The target is GDP-mannose pyrophosphatase from Saprospirales.

Target sequence: MMTANDEQPGWARLRSEYGPQLKLFRVRYDWMRNPRNQQEEAMIVLESADAANVVACRAQDQAILFVEQYRFGIGRHTLELPGGMVDDGEQHLQAAQRELLEETGGEAANWHFLGRIASNPVFQDSYIYHWLAEPVHIVQPPTLDAGEDVHLRWIPQEEAEKMLHAGAFEHPHTISALLRYFNFDK

Starting nanobody binder, numbered sequentially along the chain: QVQLQESGGGLVQSGGSLRLSCAASRNIADFFEMGWYRQAPGNQRELVASIFDTGGTLYVDSVKGRFTISRDIAENTVYLQMNSLNPEDTAVYYCKGYDFSSDDDDGYWGKGTQVTVSS

Modelled complex:
């Protein structure tokens, strides 16, 4: 038996129904009861894979490796850290290593976890994992998927930090990873 | 390819002002970054100011508070307002544009405009 002093009903999930399976995610409708007014509404959740991205540093000048690619959601090119989705059965470090190699041809001996954030907590159930790789060496040409067009740019670390503060980056997962890197205790 | 043409350079007394313009042959909204660089005799070319497609700006420390970079997309032009000039600002000033798809990783350069600040 609940008492009024110790119990405030939170959001109650009454039921879930699946909507369309889209290429990158599956739509789920969670019927929720609002604790403030007891009204019921279907909320959309996009079930999607986790992802990882990489702050990849070379030893010579501490430059950070970036990729440029076209992002269909905003209809223009962005400057981003290398990364991609975690495959089924893959750990997020393995995904970070694989995506660095595929997108850039890079490998690194040392990997450090920088943390995670939600992809978009408003409606996605996935997380982005940030990794630091150093030192990075290019060991092969990139091996891009058929649907990708990726160009590389090395940016000296001091310049990248100034660009971060100037608002030059607009991909939130790139911003999050760089912020953690530039505040990372060694 | 892409043509960048600077104007507005010249001779000015210390403490004076100049405004440089960079007209582009292609829509400047398509560049990730546009900027101004300068080169004094015997020195390497150095960054002065950049403006990104996000609207963000970046300045080298020696010009902060004195110089302002801006752009006018309708006029397809990038500007550098230079105030409180001193003789150390004397250089050839170059406009640069970078859009990731250029054949040159260093982007596109204008031919330069001379700025001379007399004491």

Every structure and every shift in binding described here is computed rather than measured.

## Step 1: positions 56, 58 and 100

In comparison to the parent (the best design so far), the binder carrying G to Q at position 56, L to F at 58 and F to M at 100 shows a large loss of predicted affinity. In the parent's CDR2, G56 grazes target A166, while L58 rests against K162 and A166 on a target helix. In CDR3, F100 lies against target E68 and L79. The variant cannot be placed reliably, so its contacts are unknown, and the changes are dropped.

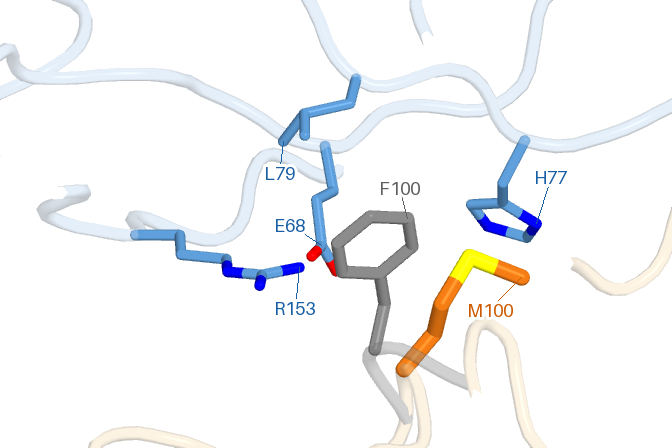
F to M at binder position 100 near target E68, H77, L79 and R153, with the old side chain gray, the new one orange and target residues blue. The close-ups each come from a single predicted structure, whose polar contacts are dashed; only those that persist from model to model count as bonds in the text.

## Step 2: positions 53, 54 and 58

Benchmarked against the parent, the variant with D to S at position 53, T to G at 54 and L to I at 58 ranks lower for predicted binding. Replacing D53 removes a negative charge near target E170, which might help. However, glycine lacks the side chain of T54, a residue that touches E170 and hydrogen-bonds to the backbone of target G167. No dependable structure is available to separate these effects, and the parent stays.

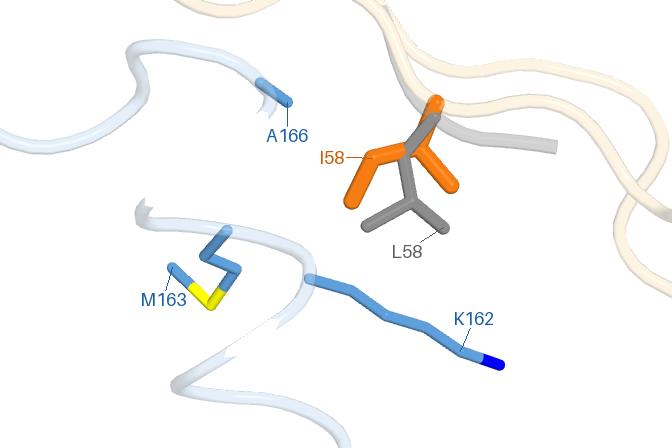
L to I at binder position 58, beside target K162, M163 and A166.

## Step 3: positions 32, 54 and 56

Changing F to W at position 32, T to G at 54 and G to K at 56 makes the predicted hold on the target much looser. The parent's F32, in CDR1, makes hydrophobic contact with target L79 and M163. A larger ring could crowd that spot, but both CDR2 changes are also suspects, and the variant's placement is uncertain. None is kept.

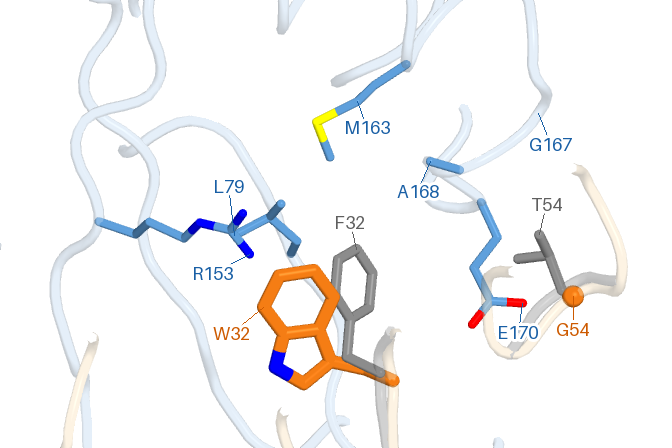
F to W at position 32 and T to G at 54, laid onto the parent's pose near target L79, M163, G167 and E170.

## Step 4: positions 33, 54, 57 and 100

As a result of E to F at position 33, T to R at 54, T to I at 57 and F to Q at 100, predicted affinity decreases sharply. Binder E33 and T57 have little contact to lose, so replacing T54 or the ring of F100 seems the likelier cost. No trustworthy model confirms this, and the parent stands.

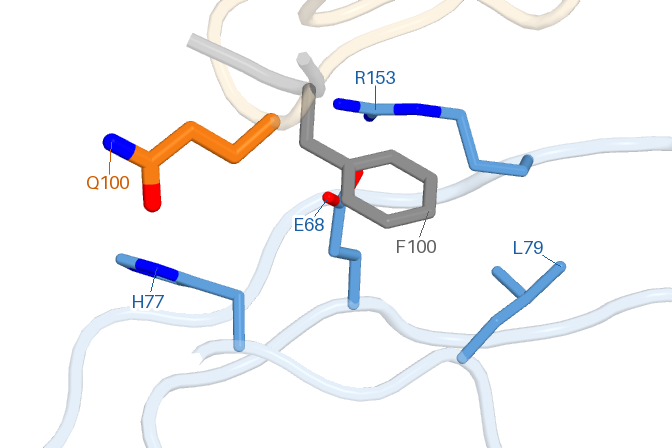
F to Q at binder position 100, near target E68, H77, L79 and R153.

## Step 5: positions 53, 56, 58 and 100

The binder bearing D to F at position 53, G to S at 56, L to F at 58 and F to D at 100 is predicted to underperform the parent badly. Its binding geometry is unresolved. Aspartate at 100 would put a negative charge beside target E68 and offer little to hydrophobic L79, though any of the four changes may contribute. All are discarded.

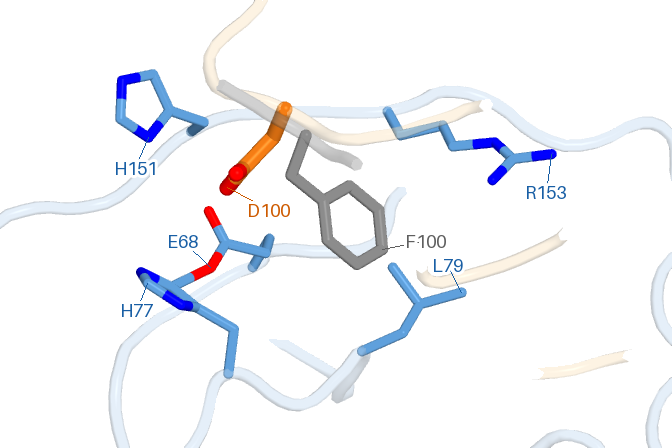
F to D at binder position 100, laid onto the parent's pose near target E68, L79 and R153.

## Step 6: positions 32, 52, 99 and 100

In comparison to the parent, the binder carrying F to Y at position 32, F to Y at 52, D to L at 99 and F to W at 100 shows a gain in predicted affinity. W100 spreads over the target's strands, adding H77 and T78 to the E68 and L79 contacts. Y32 leaves target L79 and M163 to lean on R153 and hydrogen-bond with it. Y52 still meets target M163 and A168, and L99 only brushes R153.

Elsewhere, binder T54 gains contact with target A168, the backbone of S101 bonds to target E68, and E33 comes near the like-charged target E159. The broader ring and new hydrogen bonds plausibly explain the gain, but no change is isolated. All four are carried forward.

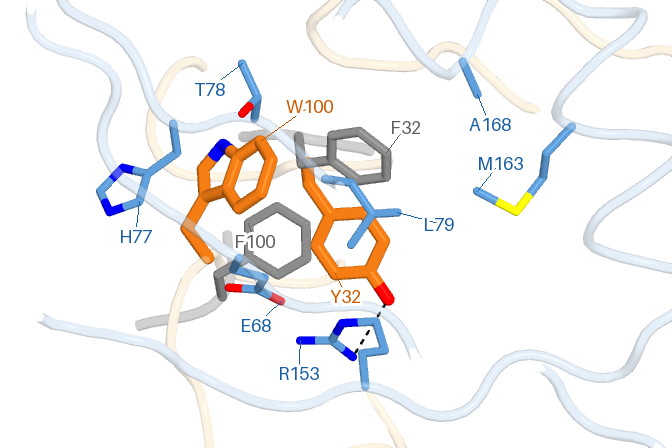
F to W at binder position 100 and F to Y at 32, with target E68, H77, T78, L79 and R153.

## Step 7: positions 54, 56, 99 and 102

Benchmarked against the new parent, the variant with T to L at position 54, G to I at 56, L to Y at 99 and S to L at 102 ranks far lower for predicted binding. Binder L99 and S102 only skim the target. The other changes put greasy bulk beside the backbone of target A166 and G167, and remove the hydroxyl of T54. That may be the problem, although no reliable complex emerges. The parent is retained.

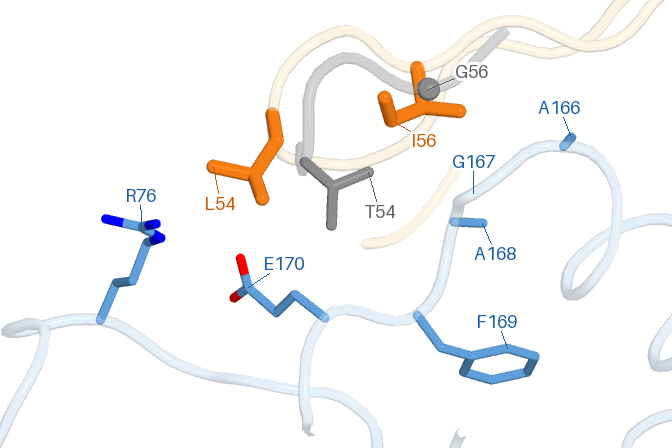
T to L at binder position 54 and G to I at 56, near target A166, G167, A168 and E170.

## Step 8: position 56

Changing only G to E at position 56 makes the predicted hold much looser. Binder G56 lightly touches target A166 and G167, whereas the variant has no convincing placement. Glycine may be needed because space is tight, or because it allows backbone angles that other residues resist. Slight contact evidently does not make a position free to vary, and G56 stays.

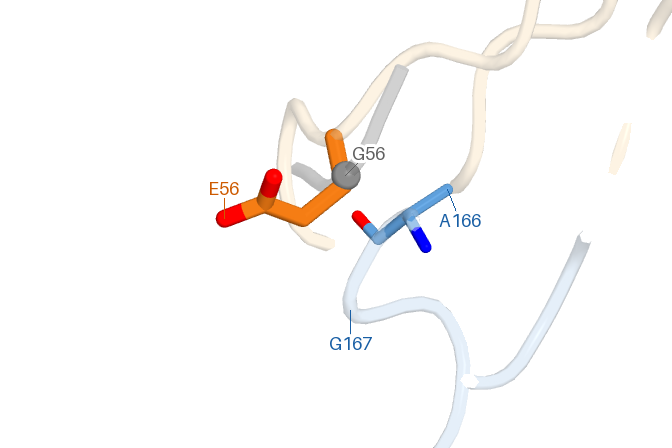
G to E at binder position 56, beside target A166 and G167.

## Step 9: positions 32, 58, 101 and 103

As a result of Y to T at position 32, L to M at 58, S to A at 101 and D to R at 103, predicted affinity decreases. T32 keeps the hydrogen bond to target R153 but loses the ring's packing. M58 still meets target K162, A101 keeps the backbone bond to E68 and adds contact with H151, and R103 makes no lasting contact. Binder E33 even gains a salt bridge to R153. These contacts do not clearly explain the loss, and the changes are dropped.

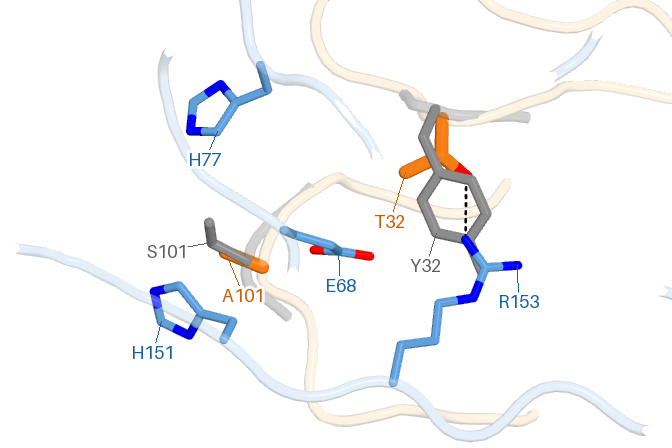
S to A at binder position 101 and Y to T at 32, with target E68, H151 and R153.

## Step 10: position 32

The binder bearing Y to V at position 32 is predicted to underperform the parent by a wide margin. Short, nonpolar V32 cannot hydrogen-bond to target R153 through its side chain and scarcely reaches it. Binder T54 also loses contact with target A168. The lost bond, the lost packing or both could be responsible, and Y32 remains.

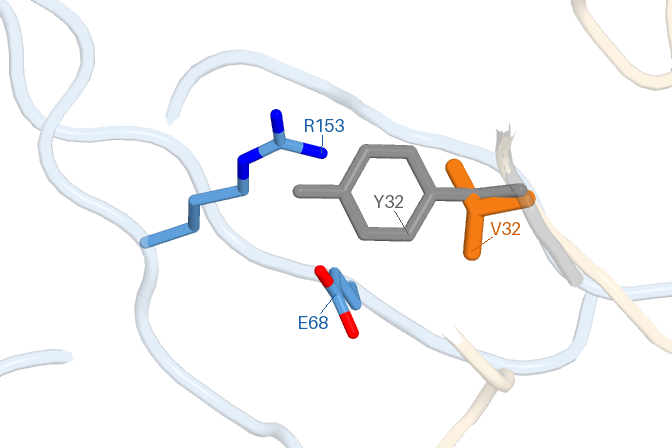
Y to V at binder position 32, near target E68 and R153.

## Step 11: position 58

In comparison to the parent, the binder carrying L to P at position 58 shows a large loss of predicted affinity. L58 lies along target K162, while P58 touches A166 instead, and binder T54 slips from target A168. Proline has less reach and constrains the backbone, so it may both uncover the lysine's hydrocarbon stem and distort CDR2. Leucine is kept.

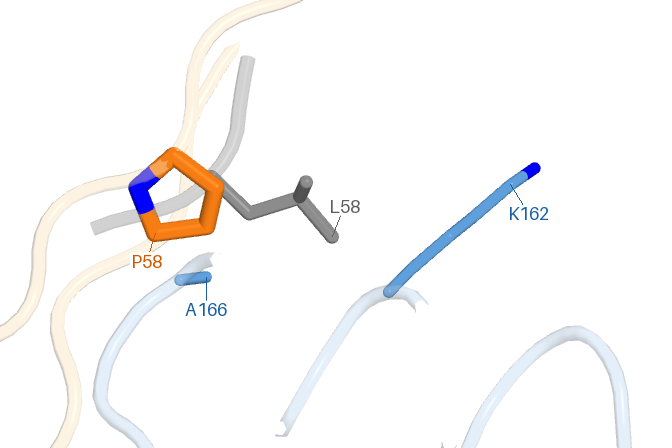
L to P at binder position 58, beside target K162 and A166.

## Step 12: positions 58, 100 and 105

Benchmarked against the parent, the variant with L to I at position 58, W to Y at 100 and D to M at 105 ranks far lower for predicted binding. Binder D105 has no stable contact to give up. Tyrosine may cover less of target E68, H77, T78 and L79 than tryptophan does, and isoleucine may fit K162 less well. With the structure uncertain, the causes cannot be separated, and the parent stands.

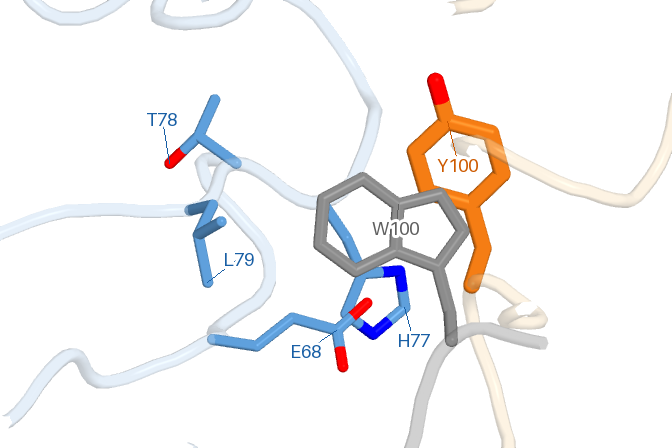
W to Y at binder position 100, against target E68, H77, T78 and L79.

## Step 13: position 32

Changing Y to Q at position 32 makes the predicted hold tighter. Q32 preserves the hydrogen bond to target R153 without the ring's packing. Binder Y98 now settles against R153 and hydrogen-bonds to target E68. A ring at 32 is therefore dispensable. Taken with the valine and threonine variants, this suggests that the position suits a polar side chain with good reach, perhaps one slim enough to leave room for Y98. Q32 is carried forward.

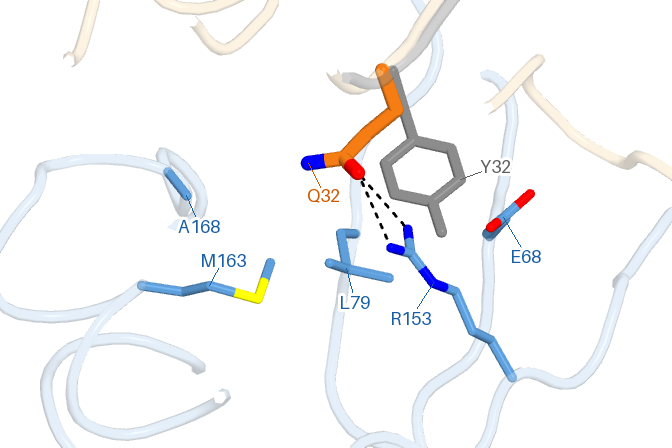
Y to Q at binder position 32, near target E68, L79, R153 and M163.

## Step 14: positions 54, 58 and 102

As a result of T to V at position 54, L to A at 58 and S to Q at 102, predicted affinity decreases steeply. Valine resembles threonine in shape but has no hydroxyl to offer target G167. Alanine shortens the side chain that meets target K162 and A166, and glutamine might disturb the backbone bond from S102 to target H151. These remain possibilities, since the variant cannot be positioned with confidence. None is adopted.

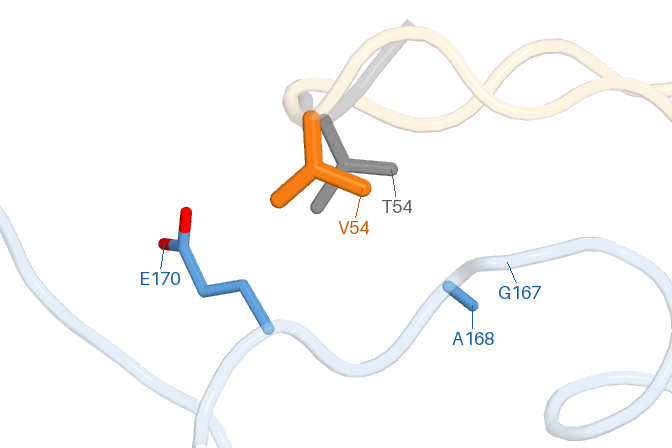
T to V at binder position 54, beside target G167, A168 and E170.

## Step 15: position 54

The binder bearing T to S at position 54 is predicted to underperform the parent. S54 keeps both the hydrogen bond to the target G167 backbone and the contact with E170, so local contacts do not explain the result. Farther away, binder Y98 loses its bond to target E68. Threonine's methyl group may help steady the binder's orientation, and T54 stays.

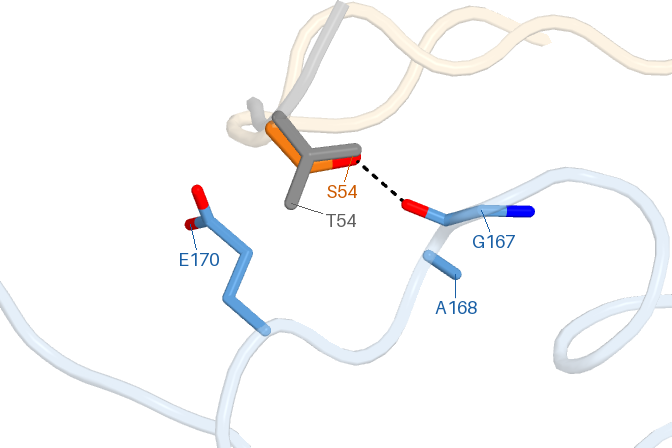
T to S at binder position 54, beside target G167, A168 and E170.

## Step 16: positions 29, 57 and 101

In comparison to the parent, the binder carrying A to F at position 29, T to V at 57 and S to G at 101 shows a gain in predicted affinity. F29 gives CDR1 a new contact with target R76, and aromatic rings generally pair well with arginine. Where T57 only grazes target A166, V57 forms a hydrogen bond with it, backbone to backbone. G101 gives up contact with target H151 but keeps the backbone bond to E68. The credit cannot be divided, and all three are carried forward.

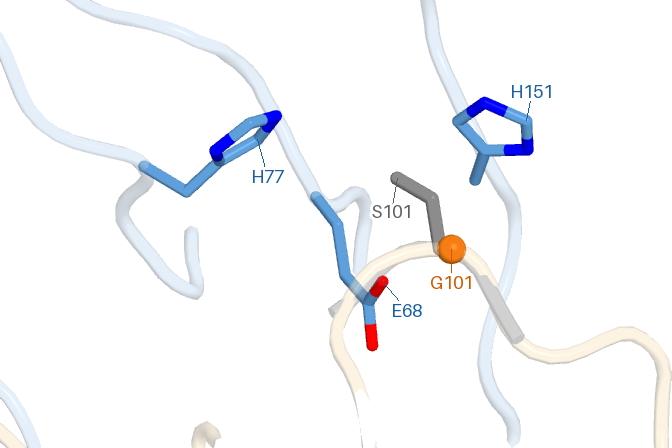
S to G at binder position 101, near target E68, H77 and H151.

## Step 17: position 56

Benchmarked against the parent, the variant with G to S at position 56 ranks far lower for predicted binding. S56 turns glycine's glancing touch into hydrogen bonds with the backbone of target A166 and G167, and presses against G167. Binder E33 also gains a salt bridge to target R153. However, V57 loses its backbone bond to A166. Even a small side chain appears to unsettle this stretch of CDR2 by more than its new bonds repay. G56 is retained.

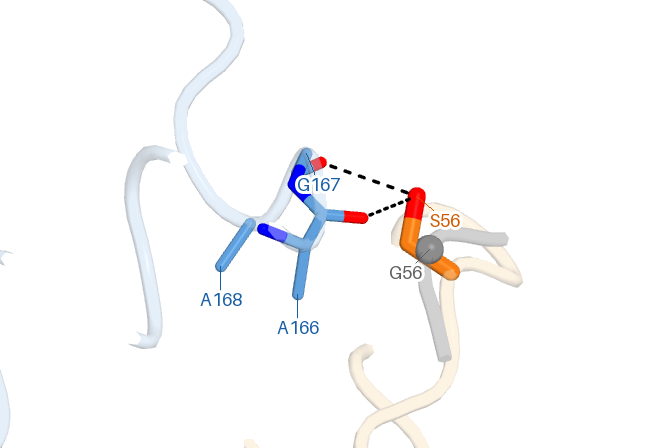
G to S at binder position 56, beside target A166, G167 and A168.

## What the predictions favor

The best design is the one from step 16: QVQLQESGGGLVQSGGSLRLSCAASRNIFDFQEMGWYRQAPGNQRELVASIYDTGGVLYVDSVKGRFTISRDIAENTVYLQMNSLNPEDTAVYYCKGYLWGSDDDDGYWGKGTQVTVSS

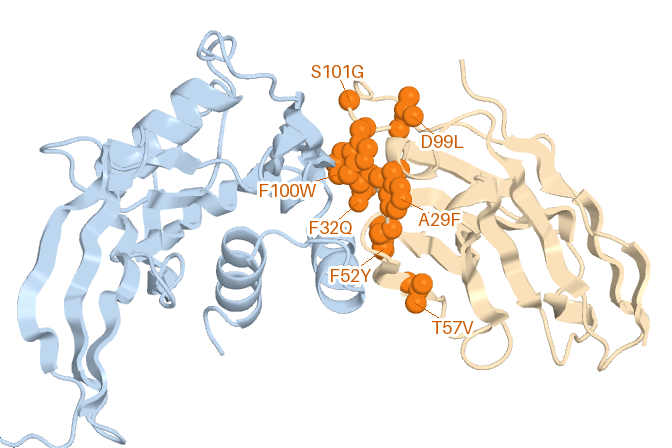
The whole final complex, with the target pale blue, the binder pale orange and side chains that differ from the start as orange spheres.

This design is predicted to bind far better than the starting binder, with moderate confidence in its modelled interface. It differs from the start at F29, Q32, Y52, V57, L99, W100 and G101.

On the target's strands, the predictions favor a broad aromatic at binder position 100, covering E68, H77, T78 and L79, with the backbone at 101 bonding to E68. Target R153 suits a long, neutral hydrogen-bonding side chain at 32, with binder Y98 alongside. A ring at 29 can reach target R76. Of the seven changes, only glutamine at 32 is supported by a step of its own.

Along the target's helix and adjoining loop, the predictions favor an aromatic at 52 against M163 and A168, threonine at 54 bonding to G167, glycine at 56, a backbone bond from 57 to A166, and leucine at 58 against K162 and A166. Binder E33 and D53 remain near target E159 and E170, and no step tests relieving either charge conflict alone.

The predictions argue against valine at 32, proline at 58 and even the modest swap to serine at 54. Every variant that adds a side chain at 56 fares much worse, even when it gains hydrogen bonds.